Researcher: The surface this nanobody covers on a Campylobacterales lipase is mainly the C-terminal tail and the neighbouring loops and strands. Both chains are numbered sequentially.

Lipase: MEDIRICYMGDSFVKGIGDPNKLGWAGRLSYISQNSERNITNYNLGVRGDTSADILARWESEAKVRLPHFSINCVVFSFGVNDTIVENGIARVAIAQSMKNLRDILGVAKVKYNTLMIGPPPIDDERQNISIKSYDEAYASVCNMLGVNYLSIFDKLINDEVWMEEVRNNDHAHPRENGYDILSQYIYDWSGWWFA

Starting nanobody: QVQLVESGGGLVRPGGSLRLSCAASGSISSINILGWYRQAPGKQRELVARITSDGSTRYADSVKGRFTISRDNAKNAVYLQMNSLKPEDTAVYYCNAKLFMTQITQYWGQGTQVTVSS

Modelled complex:
């Protein structure tokens, strides 16, 4: 029996805000990845409102407590939407600093743990989505340079009527149960996912 | 180290069958997951089927009931039996192996072309 431990690090989307089932995509992904040969410990470490800077500040200490050296240890990062929020005319974390934060996170994480990055999703805001798409592309470039597998989800989800309708009908940012189902299945079918 | 060599691809008419084979160098019993992925032009590589060391299988919805994955530990081989083939099954098919130690590693074959055309 393989002892697998996964820390899902990110923001409200990792946490699964909007999901009435309280699983998000992280809980669903862990569930469908489990079988008789592997025991998956699922640590959902999403924090509402977190930026790349917030993740940088907390991820390593939180992972260390949960990922002992004797297990198969995995970290999945997903963030970026909150970086693009404009406050007082300025993004909470500008794209250049956001890229630097990601490089600093992944430079350590990839040496210590099995590491993946999932890109930021779209929301119900056309102007902010232009920015989110730019961060998605920048993150893909950073991950490619570092040799960390990256899944871009923005284009998939902006063109998904279920995701976008649930976001619009909820709070203009977060989907409901069907959107999280779609996202979890998209990640599971990706060749970079460890357990598919 | 694991090296993977695919065979069995080719051209087939709709409704036909093909059997893909993948020979793995190394112990198959030490490989946690063996699987098949496919990639059509302009599309993302996608899971077709995978099989674990305990024999547990998973199939993409688009191939359920038509494709069967199997594993032969004595020959260090994994197979994909593809029946009732459709034009949308046309793709390069890749063998994949995942080994779970402290670091998860995966290995890919070179790919074999499957073309379903009248």
């Amino acid at each position: 029996m393989e002892d697998i431990r996964i820390c899902y690090m990110g923001d409200s989307f990792v946490k699964g805000i909007g999901d009435p089932n309280k699983l998000g995509w992280a809980g669903r992904l862990s569930y469908i990845s489990q079988n008789s040969e592997r025991n998956i410990t699922n640590y959902n470490l999403g924090v509402r409102g977190d930026t790349s800077a917030d993740i940088l500040a907390r991820w390593e200490s939180e992972a260390k407590v949960r990922l002992p050296h004797f297990s198969i240890n995995c970290v999945v990062f997903s963030f970026g939407v909150n970086d693009t929020i404009v406050e007082n005319g300025i993004a909470r974390v500008a794209i250049a600093q956001s890229m630097k934060n990601l490089r600093d996170i992944l430079g350590v994480a990839k040496v210590k743990y099995n590491t993946l990055m999932i890109g930021p999703p779209p929301i119900d805001d056309e102007r902010q989505n232009i920015s989110i798409k730019s961060y998605d592309e920048a993150y893909a470039s950073v991950c490619n340079m570092l040799g960390v597998n990256y899944l871009s989800i923005f284009d998939k989800l902006i063109n998904d009527e279920v995701w976008m309708e649930e976001v619009r009908n909820n709070d203009h940012a977060h989907p409901r149960e069907n959107g999280y189902d779609i996202l979890s299945q998209y990640i599971y079918d990706w060749s970079g996912w460890w357990f598919a | 180290q694991v090296q993977l060599v695919e065979s069995g691809g080719g051209l087939v008419r709709p409704g036909g069958s093909l059997r893909l084979s993948c020979a793995a160098s190394g112990s198959i019993s030490s490989i946690n997951i063996l699987g098949w992925y496919r990639q059509a032009p302009g599309k993302q590589r996608e899971l077709v089927a995978r099989i674990t060391s305990d024999g547990s299988t998973r199939y993409a919805d688009s191939v359920k009931g038509r494709f069967t994955i199997s594993r032969d530990n004595a020959k260090n081989a994994v197979y994909l039996q593809m029946n009732s083939l459709k034009p949308e099954d046309t793709a390069v098919y890749y063998c994949n192996a995942k080994l779970f130690m402290t670091q998860i590693t995966q290995y890919w074959g070179q790919g074999t072309q499957v073309t379903v055309s009248s």

Modeller: The binder's CDR3 lies against the target's Asn114, Trp194 and Phe195, while CDR2 reaches the target's Glu37, Tyr188 and Asp189. All structures and binding outcomes here come from computation, not experiment.

Researcher: What happens with R58G and I104P?

Modeller: Predicted affinity decreases sharply, and no reliable pose emerges. In CDR2, Arg58 forms a salt bridge with the target's Asp189. In CDR3, Ile104 nestles against the target's Ile72, Trp194 and Phe195 and hydrogen-bonds through its backbone to Asn114. Glycine removes the bridge and proline lacks a backbone NH, so either could be responsible.

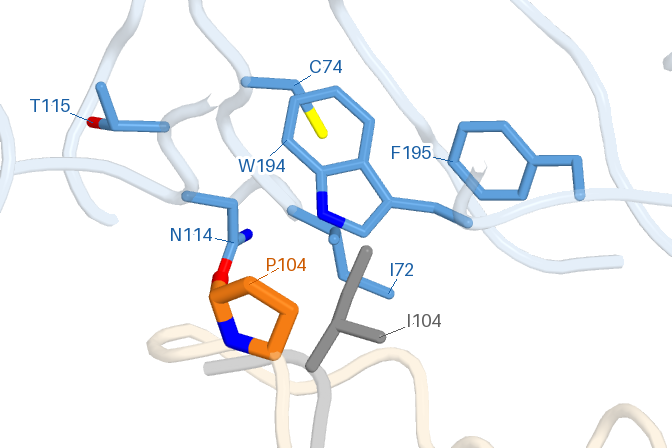
I104P near target Asn114, Trp194 and Phe195, with the old side chain gray, the new one orange and target residues blue. Throughout, dashed lines are the polar contacts of just the one model drawn; some don't hold up in repeat predictions, and the text doesn't count them.

Researcher: And N32Y with Q106N?

Modeller: Predicted affinity is lower, with the pose uncertain. Tyrosine may be too bulky to preserve the hydrogen bond from CDR1's Asn32 to the target's Glu2. Gln106, in CDR3, only grazes the target beforehand.

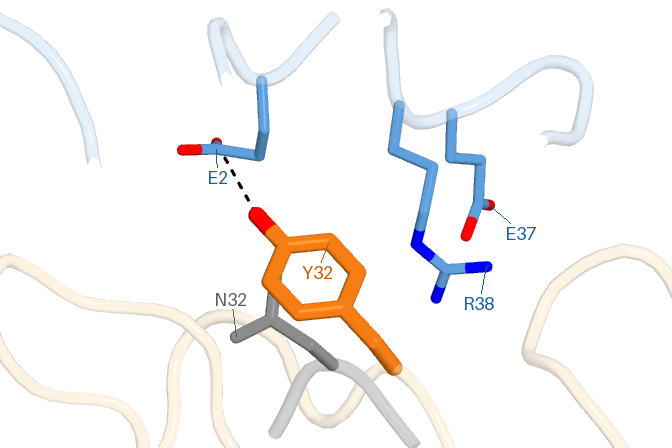
N32Y beside target Glu2, Glu37 and Arg38.

Researcher: How about D54E and F100L?

Modeller: Predicted affinity increases, making this the working design. Glu54 keeps aspartate's hydrogen bonds to the target's Ser36 and Glu37, despite sharing Glu37's charge. The smaller Leu100 loses the target's Ile4 but stays on Phe195. New contacts elsewhere, including a hydrogen bond from Arg58 to the target's Gln185, suggest the binder settles a little differently.

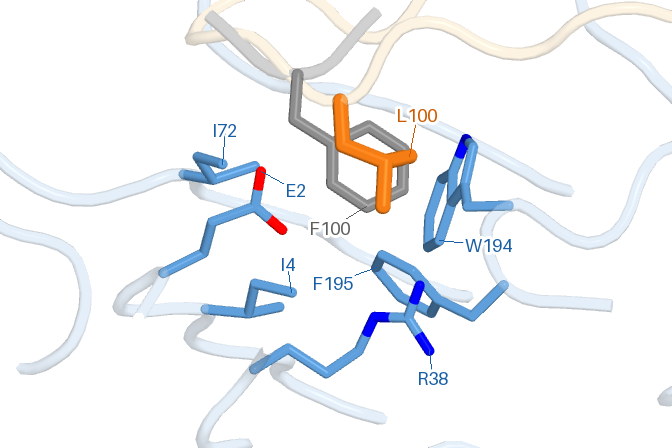
F100L among target Glu2, Ile4 and Phe195.

Researcher: What do I33W and R50L do to that design?

Modeller: Predicted affinity is much lower, and the binder cannot be placed reliably. Ile33 rests on the target's Phe195 and Ala196, where tryptophan may not fit. Leucine cannot replace the hydrogen bond from CDR2's Arg50 to the target's Tyr188.

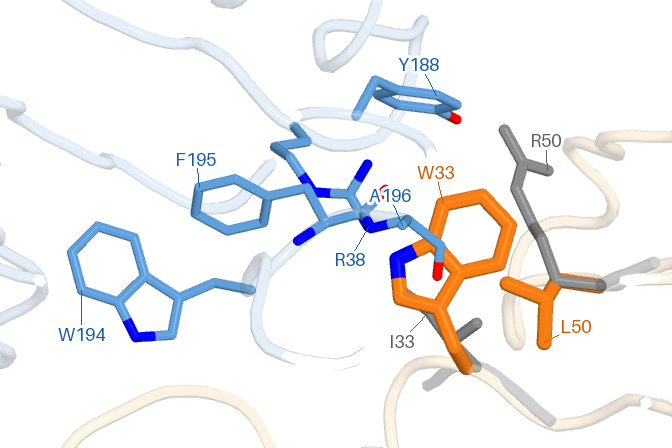
I33W and R50L near target Tyr188, Phe195 and Ala196.

Researcher: And R58L with T102S?

Modeller: There is a large decrease in predicted affinity, with no trustworthy pose. Leucine cannot reproduce Arg58's polar links to the target's Gln185 and Asp189. Thr102 bonds to the target's Asn114 through its backbone, which serine retains, so position 58 is the likelier cause.

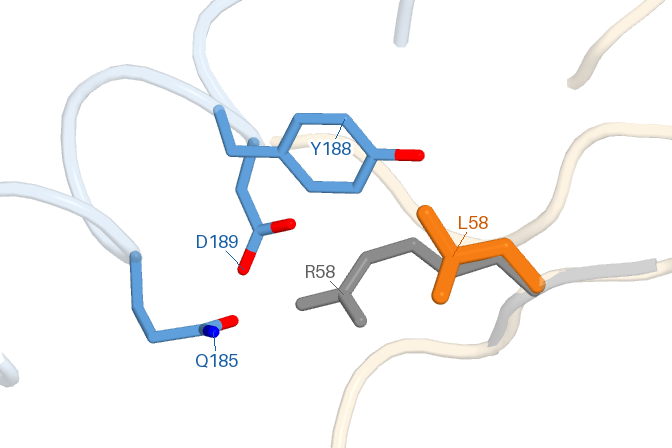
R58L laid onto the earlier design's pose, beside target Gln185, Tyr188 and Asp189.

Researcher: What about E54R and L100T?

Modeller: Predicted affinity decreases steeply, and the pose is unresolved. Arginine might seem to suit the target's acidic Glu37, but its length could disrupt Glu54's hydrogen bonds. Threonine also offers the target's Phe195 less nonpolar surface than leucine does.

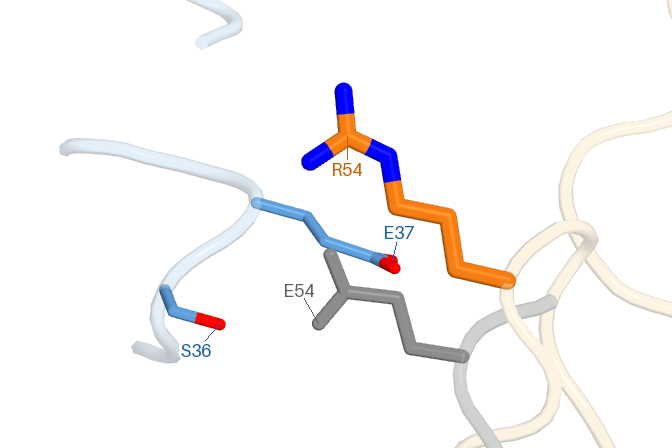
E54R beside target Ser36 and Glu37.

Researcher: How does the mutant with N32D and L100W fare?

Modeller: Its predicted affinity is lower. Asp32 has no lasting contact, perhaps repelled by the target's Glu2, asparagine's partner. Trp100 reaches the target's Ile4, Arg38 and Phe195 and bonds to Trp194's backbone, but Glu54 loses its backbone bond to the target's Glu37.

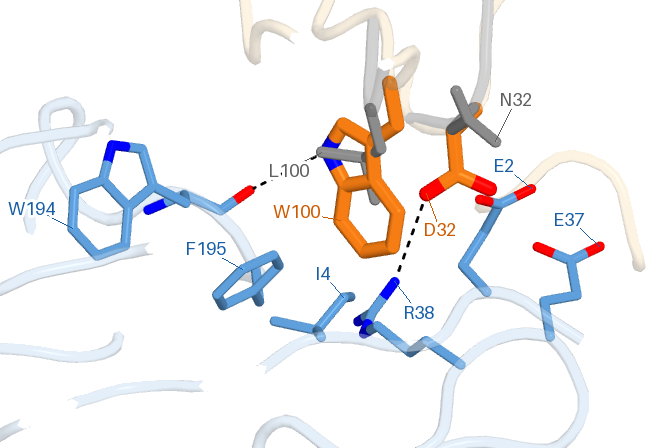
L100W and N32D near target Glu2, Ile4, Arg38 and Phe195.

Researcher: And R50F with R58L?

Modeller: Predicted affinity is far lower, without a dependable pose. Both CDR2 arginines become nonpolar, unable to make their side-chain bonds to the target's Gln185, Tyr188 and Asp189. This patch probably needs polar partners as well as packing.

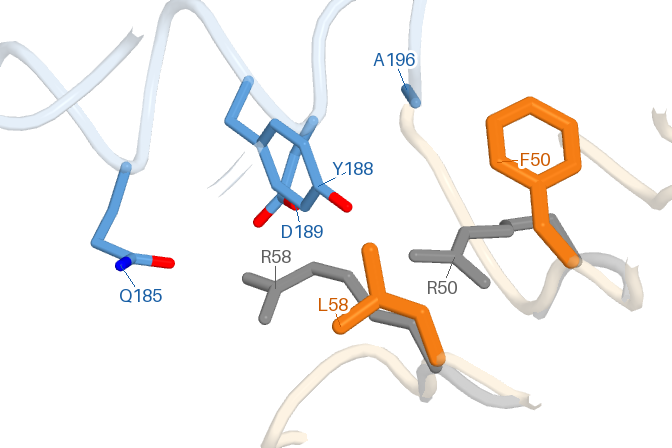
R58L and R50F laid onto the earlier design's pose, near target Gln185, Tyr188, Asp189 and Ala196.

Researcher: What comes of K98Y and Q106T?

Modeller: A large decrease in predicted affinity, and no clear placement. In the working design, both CDR3 residues hydrogen-bond to the target's backbone at Ser191, and Lys98 also at Trp193. Rigid tyrosine and short threonine may miss those atoms.

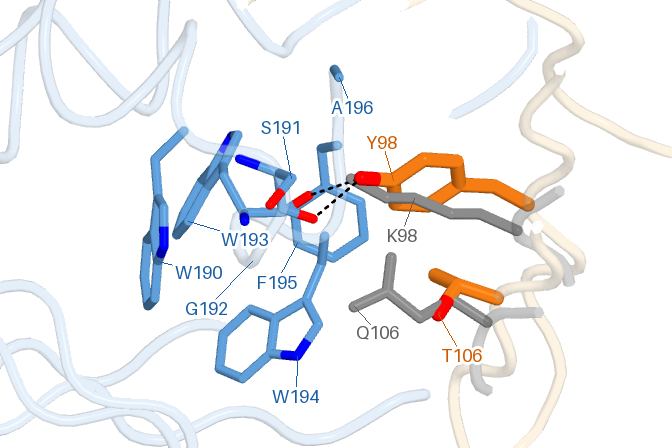
K98Y and Q106T along the target's tail from Trp190 to Ala196.

Researcher: And E54Q with R58I?

Modeller: Predicted affinity decreases greatly, leaving the pose in doubt. Glutamine removes a like charge near the target's Glu37 and can still hydrogen-bond. Isoleucine cannot bond to the target's Gln185 or Asp189 as Arg58 does, making it the stronger suspect.

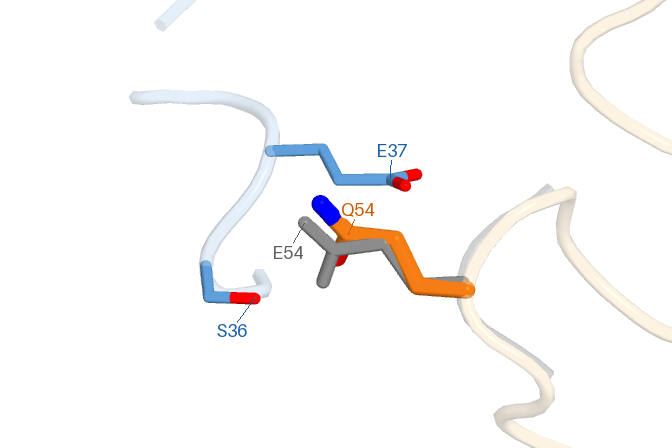
E54Q laid onto the earlier design's pose, beside target Ser36 and Glu37.

Researcher: How about R58Y and Q103F?

Modeller: Predicted affinity is much higher, and this becomes the working design. Tyr58 gives up the salt bridge but hydrogen-bonds to the target's Gln185 and Asp189 while lying against Tyr188. In CDR3, Gln103 only skims the target, whereas Phe103 leans on its Lys112 and Tyr113. Framework residues Arg45 and Leu47 gain packing, though Ser53 and Glu54 each lose a hydrogen bond. Either change, or both, may drive the gain.

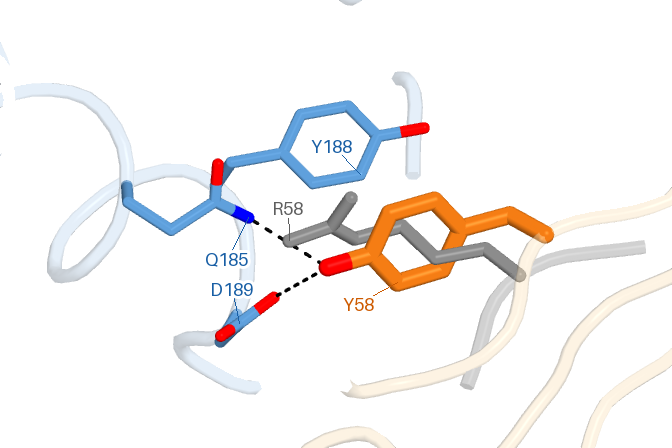
R58Y beside target Gln185, Tyr188 and Asp189.

Researcher: What do M101G and T102F do from there?

Modeller: Predicted affinity increases, so both carry into the working design. The contacts do not explain why. Position 101 still just brushes the target's Ile72, and Phe102 keeps the backbone bond to Asn114. Arg50 gains a hydrogen bond to the backbone of the target's Ala196 but loses one to Tyr188, and Asn32 and Lys98 each lose one too.

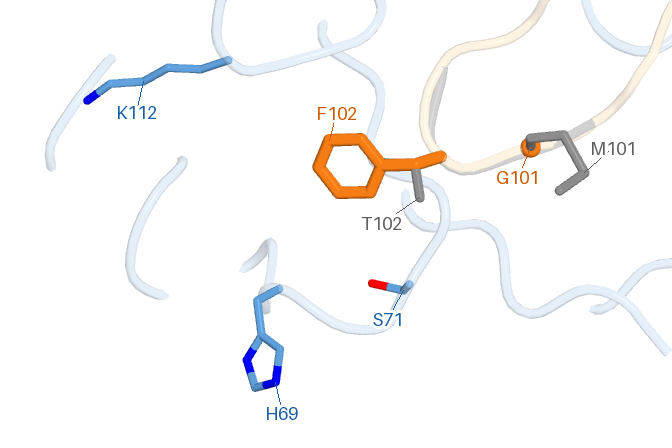
T102F and M101G near target His69, Ser71 and Lys112.

Researcher: And Y58R with F102T?

Modeller: Predicted affinity is far lower. The salt bridge to the target's Asp189 returns and the backbone bond at 102 persists. However, Arg45 loses its packing on the target's Ser191, and Leu47 loses both its packing on Tyr188 and a backbone bond to Asp189.

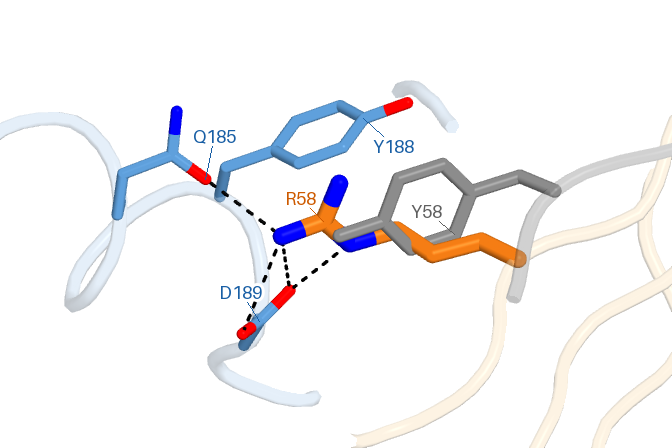
Y58R beside target Gln185, Tyr188 and Asp189.

Researcher: What about T52S with Y58R?

Modeller: Here predicted affinity decreases. In CDR2, serine loses Thr52's hydrogen bond and packing with the target's Glu37. Arg58 makes its salt bridge, but the same framework contacts vanish. That shared loss suggests Tyr58 helps seat the framework, though neither mutant changes it alone.

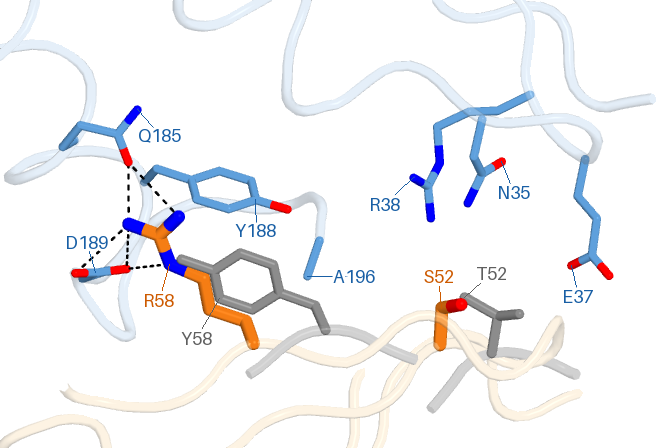
Y58R and T52S near target Glu37, Gln185, Tyr188 and Asp189.

Researcher: And Y58S with I104Y?

Modeller: Predicted affinity is much lower, with no credible pose. Serine is probably too short to cover the target's Tyr188 and reach Gln185. Tyrosine may crowd Ile104's niche between the target's Ile72, Trp194 and Phe195.

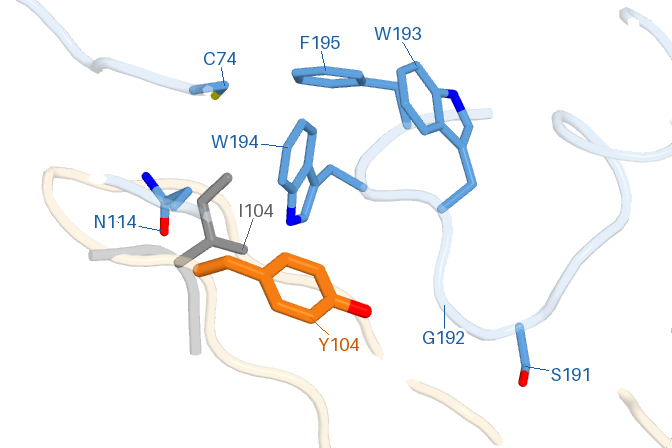
I104Y near target Asn114, Trp194 and Phe195.

Researcher: Which design comes out best overall?

Modeller: The one combining D54E, R58Y, F100L, M101G, T102F and Q103F. Its predicted affinity is far higher than the starting nanobody's, and its interface is modelled with confidence.

Final nanobody: QVQLVESGGGLVRPGGSLRLSCAASGSISSINILGWYRQAPGKQRELVARITSEGSTYYADSVKGRFTISRDNAKNAVYLQMNSLKPEDTAVYYCNAKLLGFFITQYWGQGTQVTVSS

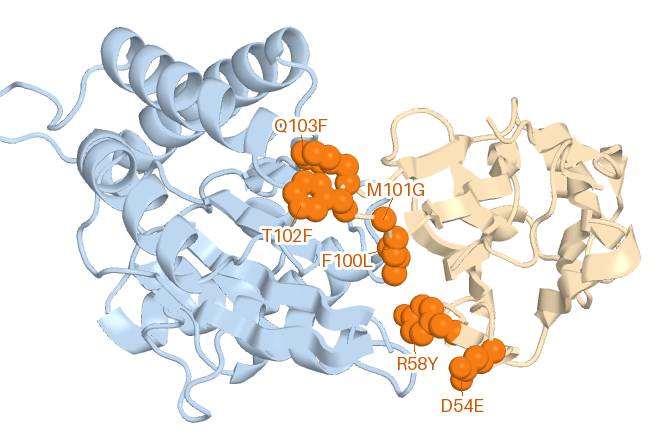
The final complex, with the target pale blue, the binder pale orange and side chains that differ from the start as orange spheres.

Researcher: So what does this target want from a binder?

Modeller: The predictions favor a hydrophobic CDR3, with Leu100 on the target's Phe195, Ile104 against its Trp194 and Phe195, and an aromatic 103 on its Lys112 and Tyr113. The backbone at 102 and 104 bonds to the target's Asn114, and Gly101 with Phe102 is favored as a pair.

At 58 they favor a large side chain that both packs on the target's Tyr188 and hydrogen-bonds, especially tyrosine, with framework Arg45 and Leu47 seated nearby. Thr52, Ser53 and Glu54 supply hydrogen bonds to the target's Glu37, while long, basic Arg50 and Lys98 meet its tail.

They disfavor mutants with small or purely nonpolar residues at 58, nonpolar residues at 50, proline or tyrosine at 104, or replacements for Asn32 or Lys98. Since every change comes paired with another, each single-position preference remains an inference.